Side-chain substitutions in a minibinder against a cyanobacterial peptidase

The target is a peptidase from Cyanophyceae, possibly a single domain of it: MLAFSGPRKLTPQETKQVLNLLPANPPAVGVGDAKGLDALVAEHYTEKTDLTIYHVEGRERWQFAARSQRMVNDATELIAFPNKPCPETCTPTKPFSGHGSGTWGTIAYAIKKGLKVTIYPLDGSQAPSWAEQRQLTLI

The starting design, our first baseline, is an 86-residue minibinder: MSLSGEIKEYRAQLNAIRKKQQAITLAFFKEFVFPAERMVKQGILTDEEEEKLREKEVEVRKEVRKPLFKRRREVEKKLKKAEAKQ

The two are predicted to dock like this:
């Protein structure tokens, strides 16, 4: 399964960039149930592929992190679209520190789990050293 | 029914429940989530109004899915018990 992660809000330009980068025919797709990137990817692949939407089971911060972990645990690959720099406290050793981005936390967890990870930084920021080899230039 | 037949039946029941839970979530996305985002793009809704609708959609979706979560947990317990005997 190909999982996606990204921000809860996208500008019109960021939306256009994401849509141009989405793979044409993945065999299966996973996303969260959040606003923004999750909903954009879900709408793009609905009725086109085997789509799983990962429902958050509660309202607590740890439950959002647990939803992202369930998605990544079912995946073989992650494509991520961060639009903010990675928090310094976000690392593969501690992906969800309470001060980190949800997107960067998901990236860090996926790297810890050994997934193939591709990063498209929508803000043009440099990925941290532990993720820089996975960063691709936007087209 | 044999033990391996019971395990096969419990796995089929779990798969059917998961498919129904996904169908419910997809229906909420198609009927509420996607249209609300389009209304924001069209200027009909503000971002704040969309956020309030998403909070209500999440609450209602959780209530609709709740009986299936309870049933799924019950079948998972039965499956785990049957697998331990094998």
């Amino acid at each position: 399964m190909l999982a996606f992660s990204g921000p809860r809000k996208l500008t019109p330009q960021e939306t256009k960039q994401v849509l141009n980068l989405l793979p044409a025919n993945p065999p299966a797709v996973g996303v969260g149930d959040a606003k923004g990137l999750d909903a954009l990817v879900a709408e793009h692949y609905t009725e086109k592929t085997d789509l799983t939407i990962y429902h958050v089971e509660g309202r607590e911060r740890w439950q959002f992190a647990a939803r992202s972990q369930r998605m990544v645990n079912d995946a073989t690959e992650l494509i991520a679209f961060p639009n903010k720099p990675c928090p310094e406290t976000c690392t593969p050793t501690k992906p969800f520190s309470g001060h980190g981005s949800g997107t960067w936390g998901t990236i860090a967890y996926a790297i810890k789990k050994g997934l193939k990870v591709t990063i498209y930084p929508l803000d043009g920021s440099q990925a941290p050293s532990w993720a820089e080899q996975r960063q691709l230039t936007l087209i | 029914m044999s033990l391996s037949g019971e395990i096969k039946e419990y796995r089929a029941q779990l798969n059917a429940i998961r498919k129904k839970q996904q169908a419910i979530t997809l229906a909420f996305f198609k009927e509420f989530v996607f249209p609300a985002e389009r209304m924001v793009k069209q200027g009909i809704l503000t971002d704040e109004e969309e956020e309030k609708l998403r909070e209500k959609e999440v609450e209602v979706r959780k209530e609709v899915r709740k009986p299936l979560f309870k049933r799924r947990r019950e079948v998972e317990k039965k499956l785990k018990k049957a697998e331990a005997k094998q």

All the structures and outcomes that follow are computed predictions, and none has been checked by experiment.

What happens with Q22N, which shortens a glutamine in the binder's first helix that rests against target T52 and hydrogen-bonds to the backbone of I53? The mutant is a far better predicted binder and becomes the baseline. N22 bonds to the backbone of both target L51 and I53, and the binder shifts, bringing its R18 onto target D50, L51 and T52. The shorter amide probably lets the helix settle where both residues can engage.

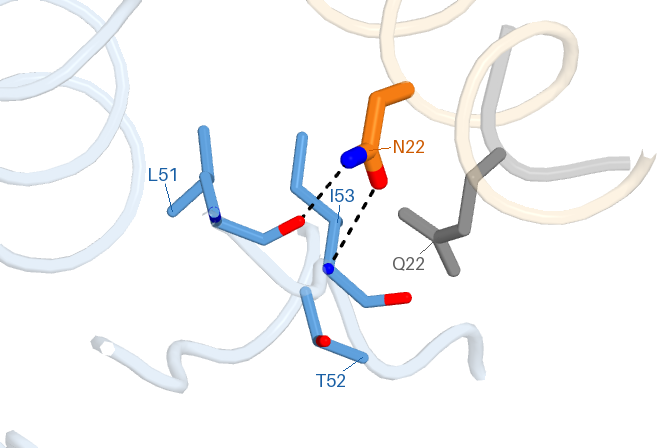
Q22N beside target L51, T52 and I53, with the old side chain gray, the new one orange and target residues blue. These views use one predicted model apiece and draw its polar contacts as dashes; the text goes by what most predictions agree on, which may be fewer bonds.

Is there room for V33Y, where a first-helix valine leans on target K35? The calculation strongly disfavors it. The tyrosine adds contact with target A39 and a bond to the G36 backbone, but binder E50 loses its salt bridge to K35. The ring may be too bulky for this spot.

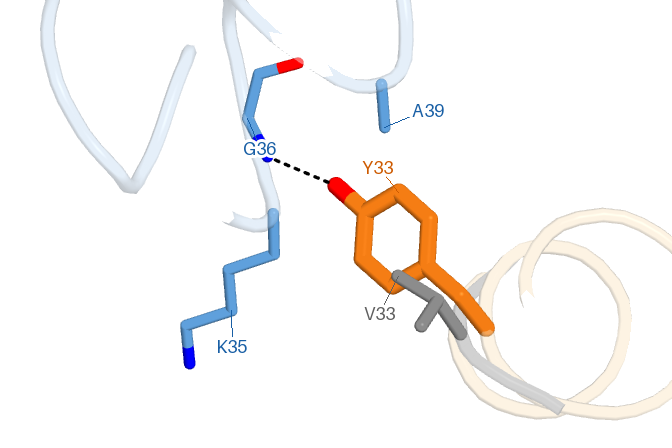
V33Y with target K35, G36 and A39.

What about R18K+Q21I+F29Y, all in the first helix? Binder R18 holds target D50, L51 and T52, Q21 grazes target H55, and F29 lies against target D33, A34, A39 and A42. This mutant scores below the baseline. K18 keeps the salt bridge but loses the L51 backbone bond, I21 finds no lasting partner, and Y29 trades some packing for backbone bonds. Any of the three could contribute.

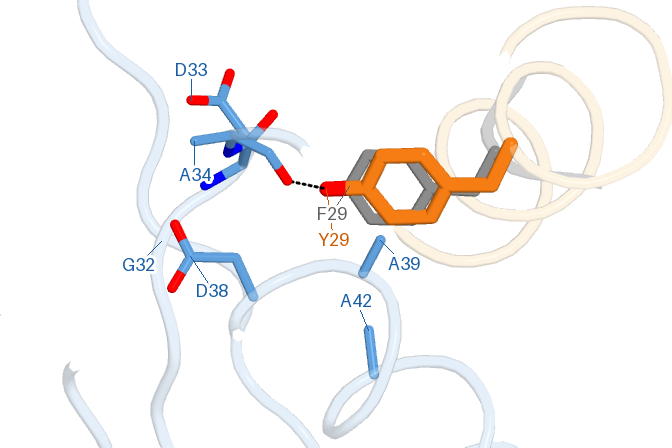
F29Y among target D33, A34, A39 and A42.

Can lysine stand in for arginine in R61K? This second-helix arginine grips target D33 by both side chain and backbone. The substitution is expected to hurt. K61 hardly reaches D33, which suggests that arginine's length and branched hydrogen-bonding head matter beyond its charge.

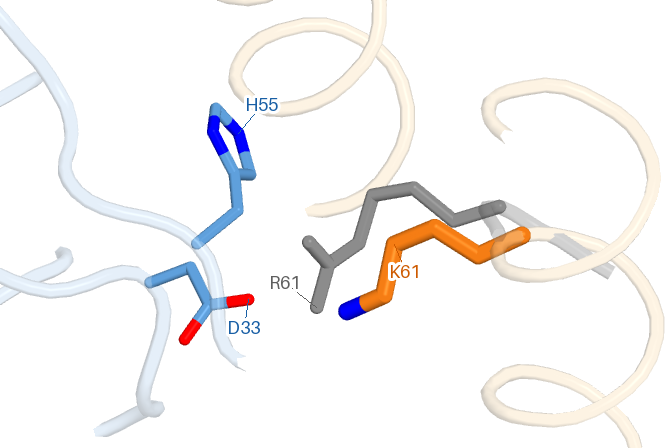
R61K with target D33 and H55.

How does R18S fare, given the arginine's salt bridge to target D50 and hydrogen bonds to L51 and T52? It is a much poorer predicted binder. Serine makes no stable contact, presumably because it is too short to reach that loop.

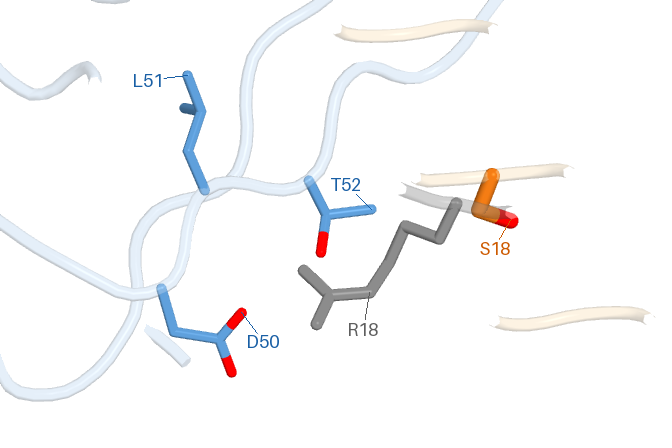
R18S with target D50, L51 and T52.

What should we expect from N22Q+L26Y+K41H? In the first helix, N22 bonds to the target backbone, L26 sits against target A42, T46 and I53, and K41 brushes target P12. The combination is predicted to be harmful. Y26 bonds to target T46 and E47, but the binder shifts and its R18 loses the bonds to target D50, L51 and T52. This resembles Q22N in reverse, making glutamine the likely suspect, though the other substitutions may share the blame.

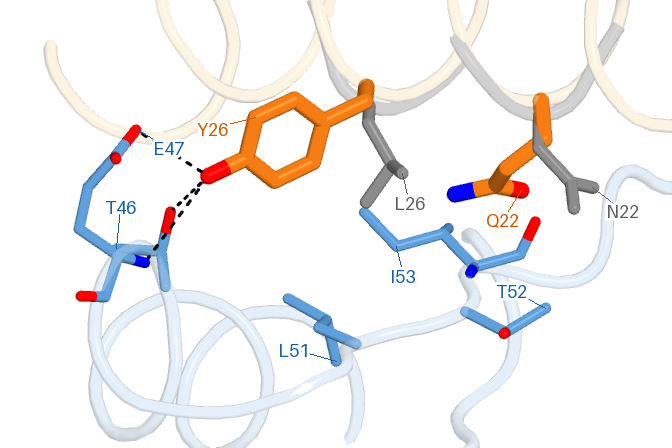
L26Y and N22Q with target T46, E47, L51, T52 and I53, the old binder overlaid on the new pose.

Does the charge removed by R65L matter? The second-helix arginine lies on target H55 and pairs with E57. The mutant scores above the baseline and replaces it. Leucine keeps the H55 contact, and binder F69 now joins it there. Nonpolar packing around the histidine seems to be worth more than the lost salt bridge.

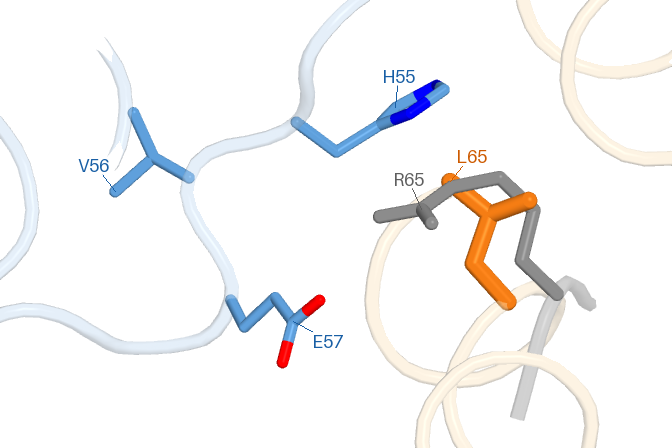
R65L with target H55, V56 and E57.

What does E50D do to a second-helix salt bridge with target K35? It is predicted to be harmless, but brings no gain and is not kept. Aspartate forms the same bridge, so either acid apparently serves.

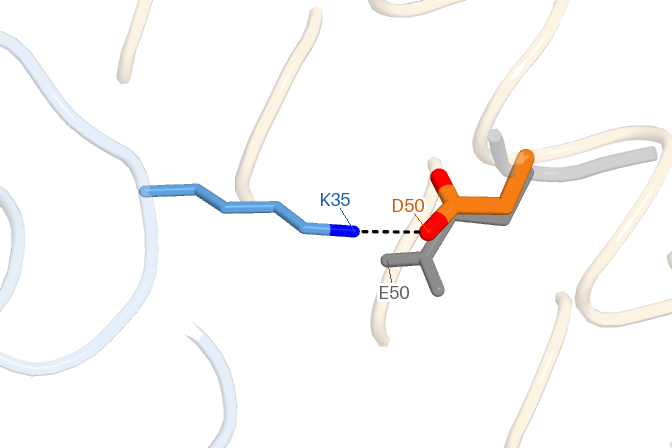
E50D with target K35.

How does the first helix take T25Y, where threonine touches target I53 and hydrogen-bonds to H55? This substitution is expected to hurt badly. Tyrosine contacts target D33, I53 and H55 without that bond, while binder F29 loses its hold on target D33, A34 and A42. The new ring probably crowds its neighbor one helical turn away.

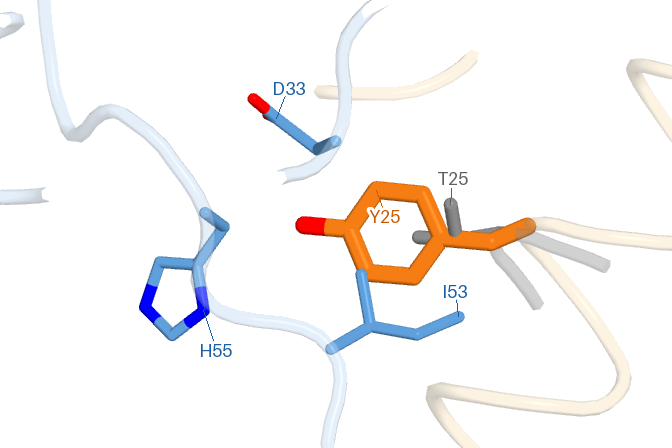
T25Y with target D33, I53 and H55.

Where does N22W+R54I+F69Y land? Binder N22 bonds to the backbone of target L51 and I53, while in the second helix R54 engages target D33 and K35, and F69 covers target H55 and E57. The mutant scores far below the baseline. W22 loses the I53 bond, I54 loses the D33 bond, and Y69 keeps the same partners. Binder R18 also lets go of target D50 and L51, plausibly because of the bulky tryptophan nearby, although that substitution is not tested alone.

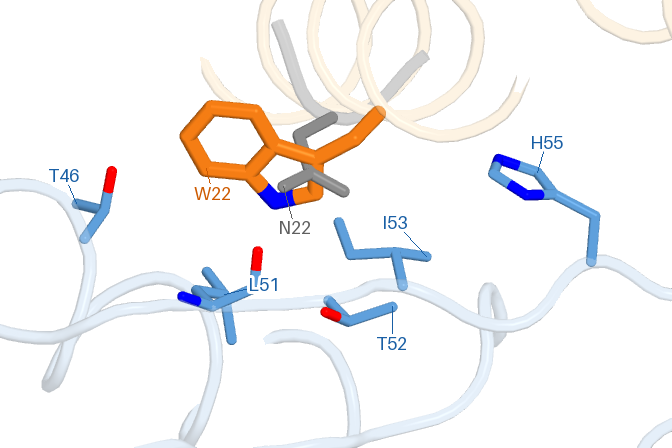
N22W with target L51, T52 and I53.

Does length matter in E59D, where a second-helix glutamate pairs with target R59? The calculation has no clear preference, and the baseline stays. The shorter acid still reaches the arginine, which likely explains the tie.

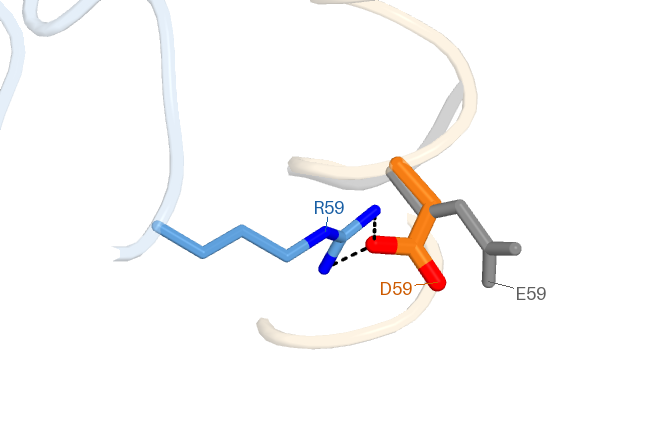
E59D with target R59.

What follows from F34V, which replaces a first-helix ring resting on target A39 and E43? The result is a poorer predicted binder. Valine has no consistent contact with the target, so being nonpolar is probably not enough without the reach to meet that helix.

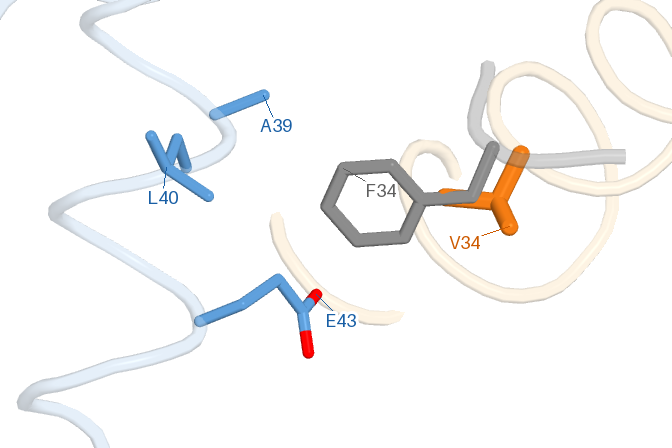
F34V with target A39, L40 and E43.

And what of reversing a charge with K41E, where the binder's lysine only skims target P12? The mutant scores level with the baseline and is set aside. Glutamate touches P12 just as lightly, as befits a position on the rim of the interface.

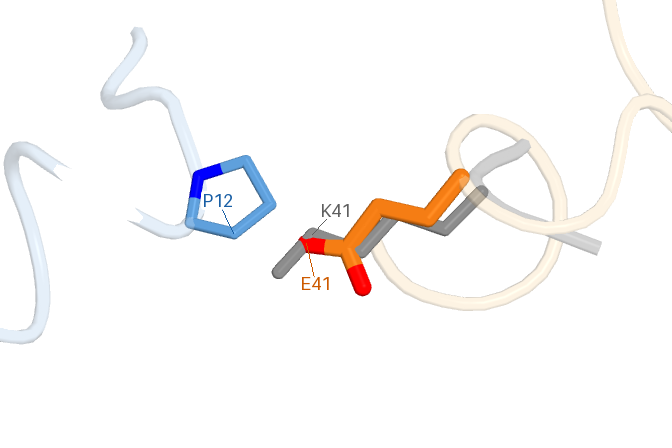
K41E with target P12.

How does Q21M+R54Y+K62R compare? Binder Q21 grazes target H55, R54 bonds to the target's D33 backbone and lies on K35, and second-helix K62 bonds to the target's G58 backbone. The calculation favors this mutant, which becomes the baseline. M21 remains marginal, Y54 lies against target A34 and K35 and bonds to the K35 backbone, and R62 adds packing and a backbone bond at target V56. A closer fit to either loop could explain the gain, and we cannot divide the credit.

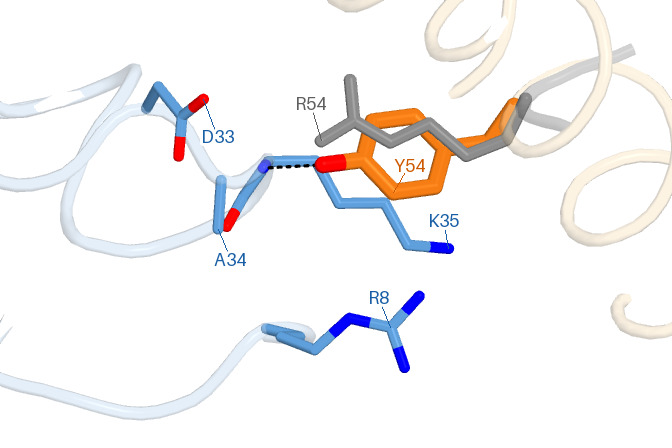
R54Y with target R8, D33, A34 and K35.

What if R62I then takes away the binder's bonds to the backbone of target V56 and G58? The change is predicted to be neutral, and arginine stays. Isoleucine rests against target E57 and G58 instead, so either the bonds contribute little or the packing compensates.

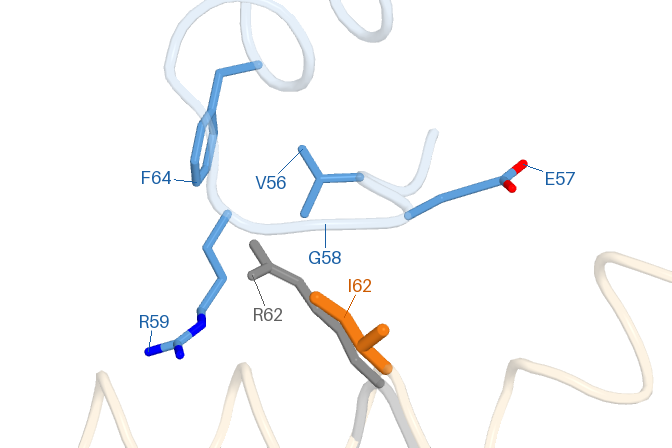
R62I with target V56, E57, G58 and R59.

What does F29Y do by itself, adding a hydroxyl to the ring that touches target D33, A34, A39 and A42? It is expected neither to help nor to hurt, and is not carried forward. Tyrosine keeps most of the packing and bonds to the D33 and A34 backbone, perhaps just repaying the cost of burying a polar group. This hints that F29Y was not the main trouble in the earlier triple mutant, though the baseline has since changed.

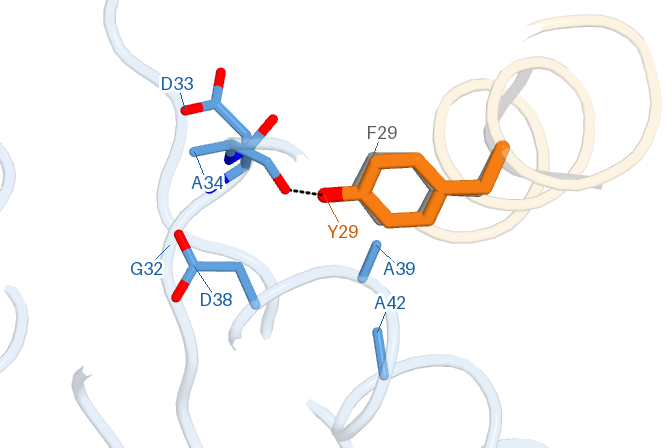
F29Y with target D33, A34, A39 and A42.

What comes of L26N+Y54K+R61H? Binder L26 meets target A42, T46 and I53, Y54 meets target A34 and K35, and R61 grips target D33. The set is predicted to be very harmful. N26 swaps its packing for a bond to the target's L51 backbone, K54 touches only K35, and H61 turns to target H55. Binder R18 loses its salt bridge and hydrogen bonds too, so the damage may have several sources.

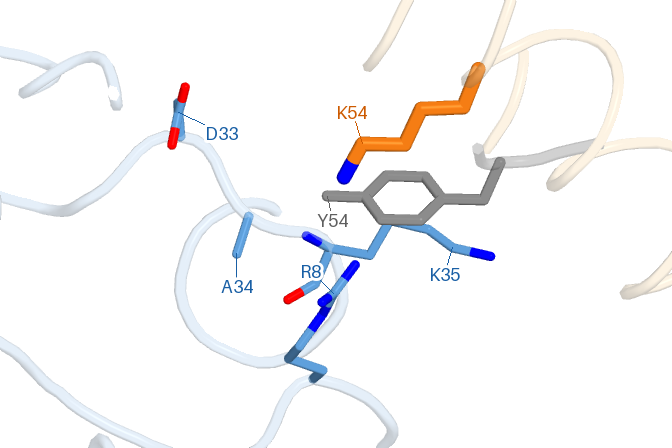
Y54K with target R8, D33, A34 and K35.

How much changes with Y54S, which removes the binder's ring from target A34 and K35? The mutant scores about the same as the baseline, which is retained. Serine still touches K35 but loses the backbone bond and the A34 contact, suggesting that the ring is dispensable.

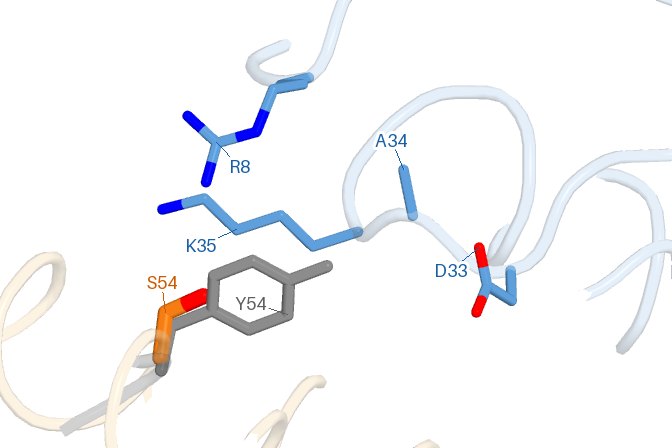
Y54S with target R8, D33, A34 and K35.

The best design of the series carries Q21M+Q22N+R54Y+K62R+R65L and is a far better predicted binder than the start, with a confidently modelled interface: MSLSGEIKEYRAQLNAIRKKMNAITLAFFKEFVFPAERMVKQGILTDEEEEKLYEKEVEVRREVLKPLFKRRREVEKKLKKAEAKQ

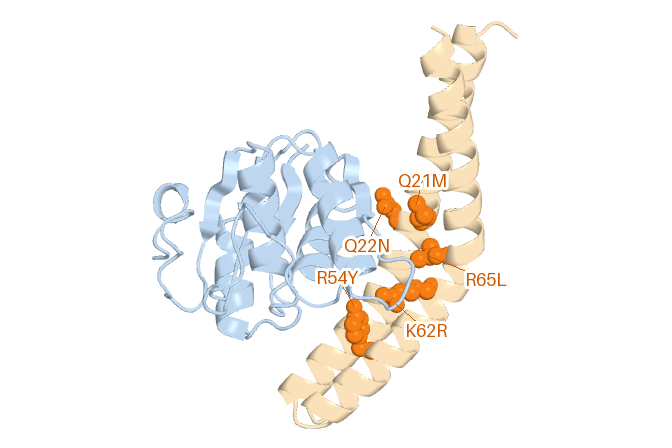
The final complex, with the target pale blue, the binder pale orange and side chains that differ from the start as orange spheres.

So what does this target want from a binder? The predictions favor asparagine at binder position 22 and arginine at 18, which together hold the target loop from D50 to I53, and another arginine at 61 to grip target D33. Along the first helix they favor compact residues at 25 and 33, phenylalanine or tyrosine at 29, and phenylalanine over valine at 34. Leucine seems suited to 26, though it is only varied alongside other substitutions. At 65, leucine is preferred to arginine against target H55.

The calculation is more tolerant at binder positions 41, 54 and 62, and accepts either acid at 50 and 59, opposite target K35 and R59. It disfavors tyrosine at 25 or 33, shortening the arginines at 18 or 61, and probably anything larger than asparagine at 22. Several disfavored mutants gain contacts at the substituted position while other residues lose theirs, so judge each substitution by what it does to the whole predicted interface.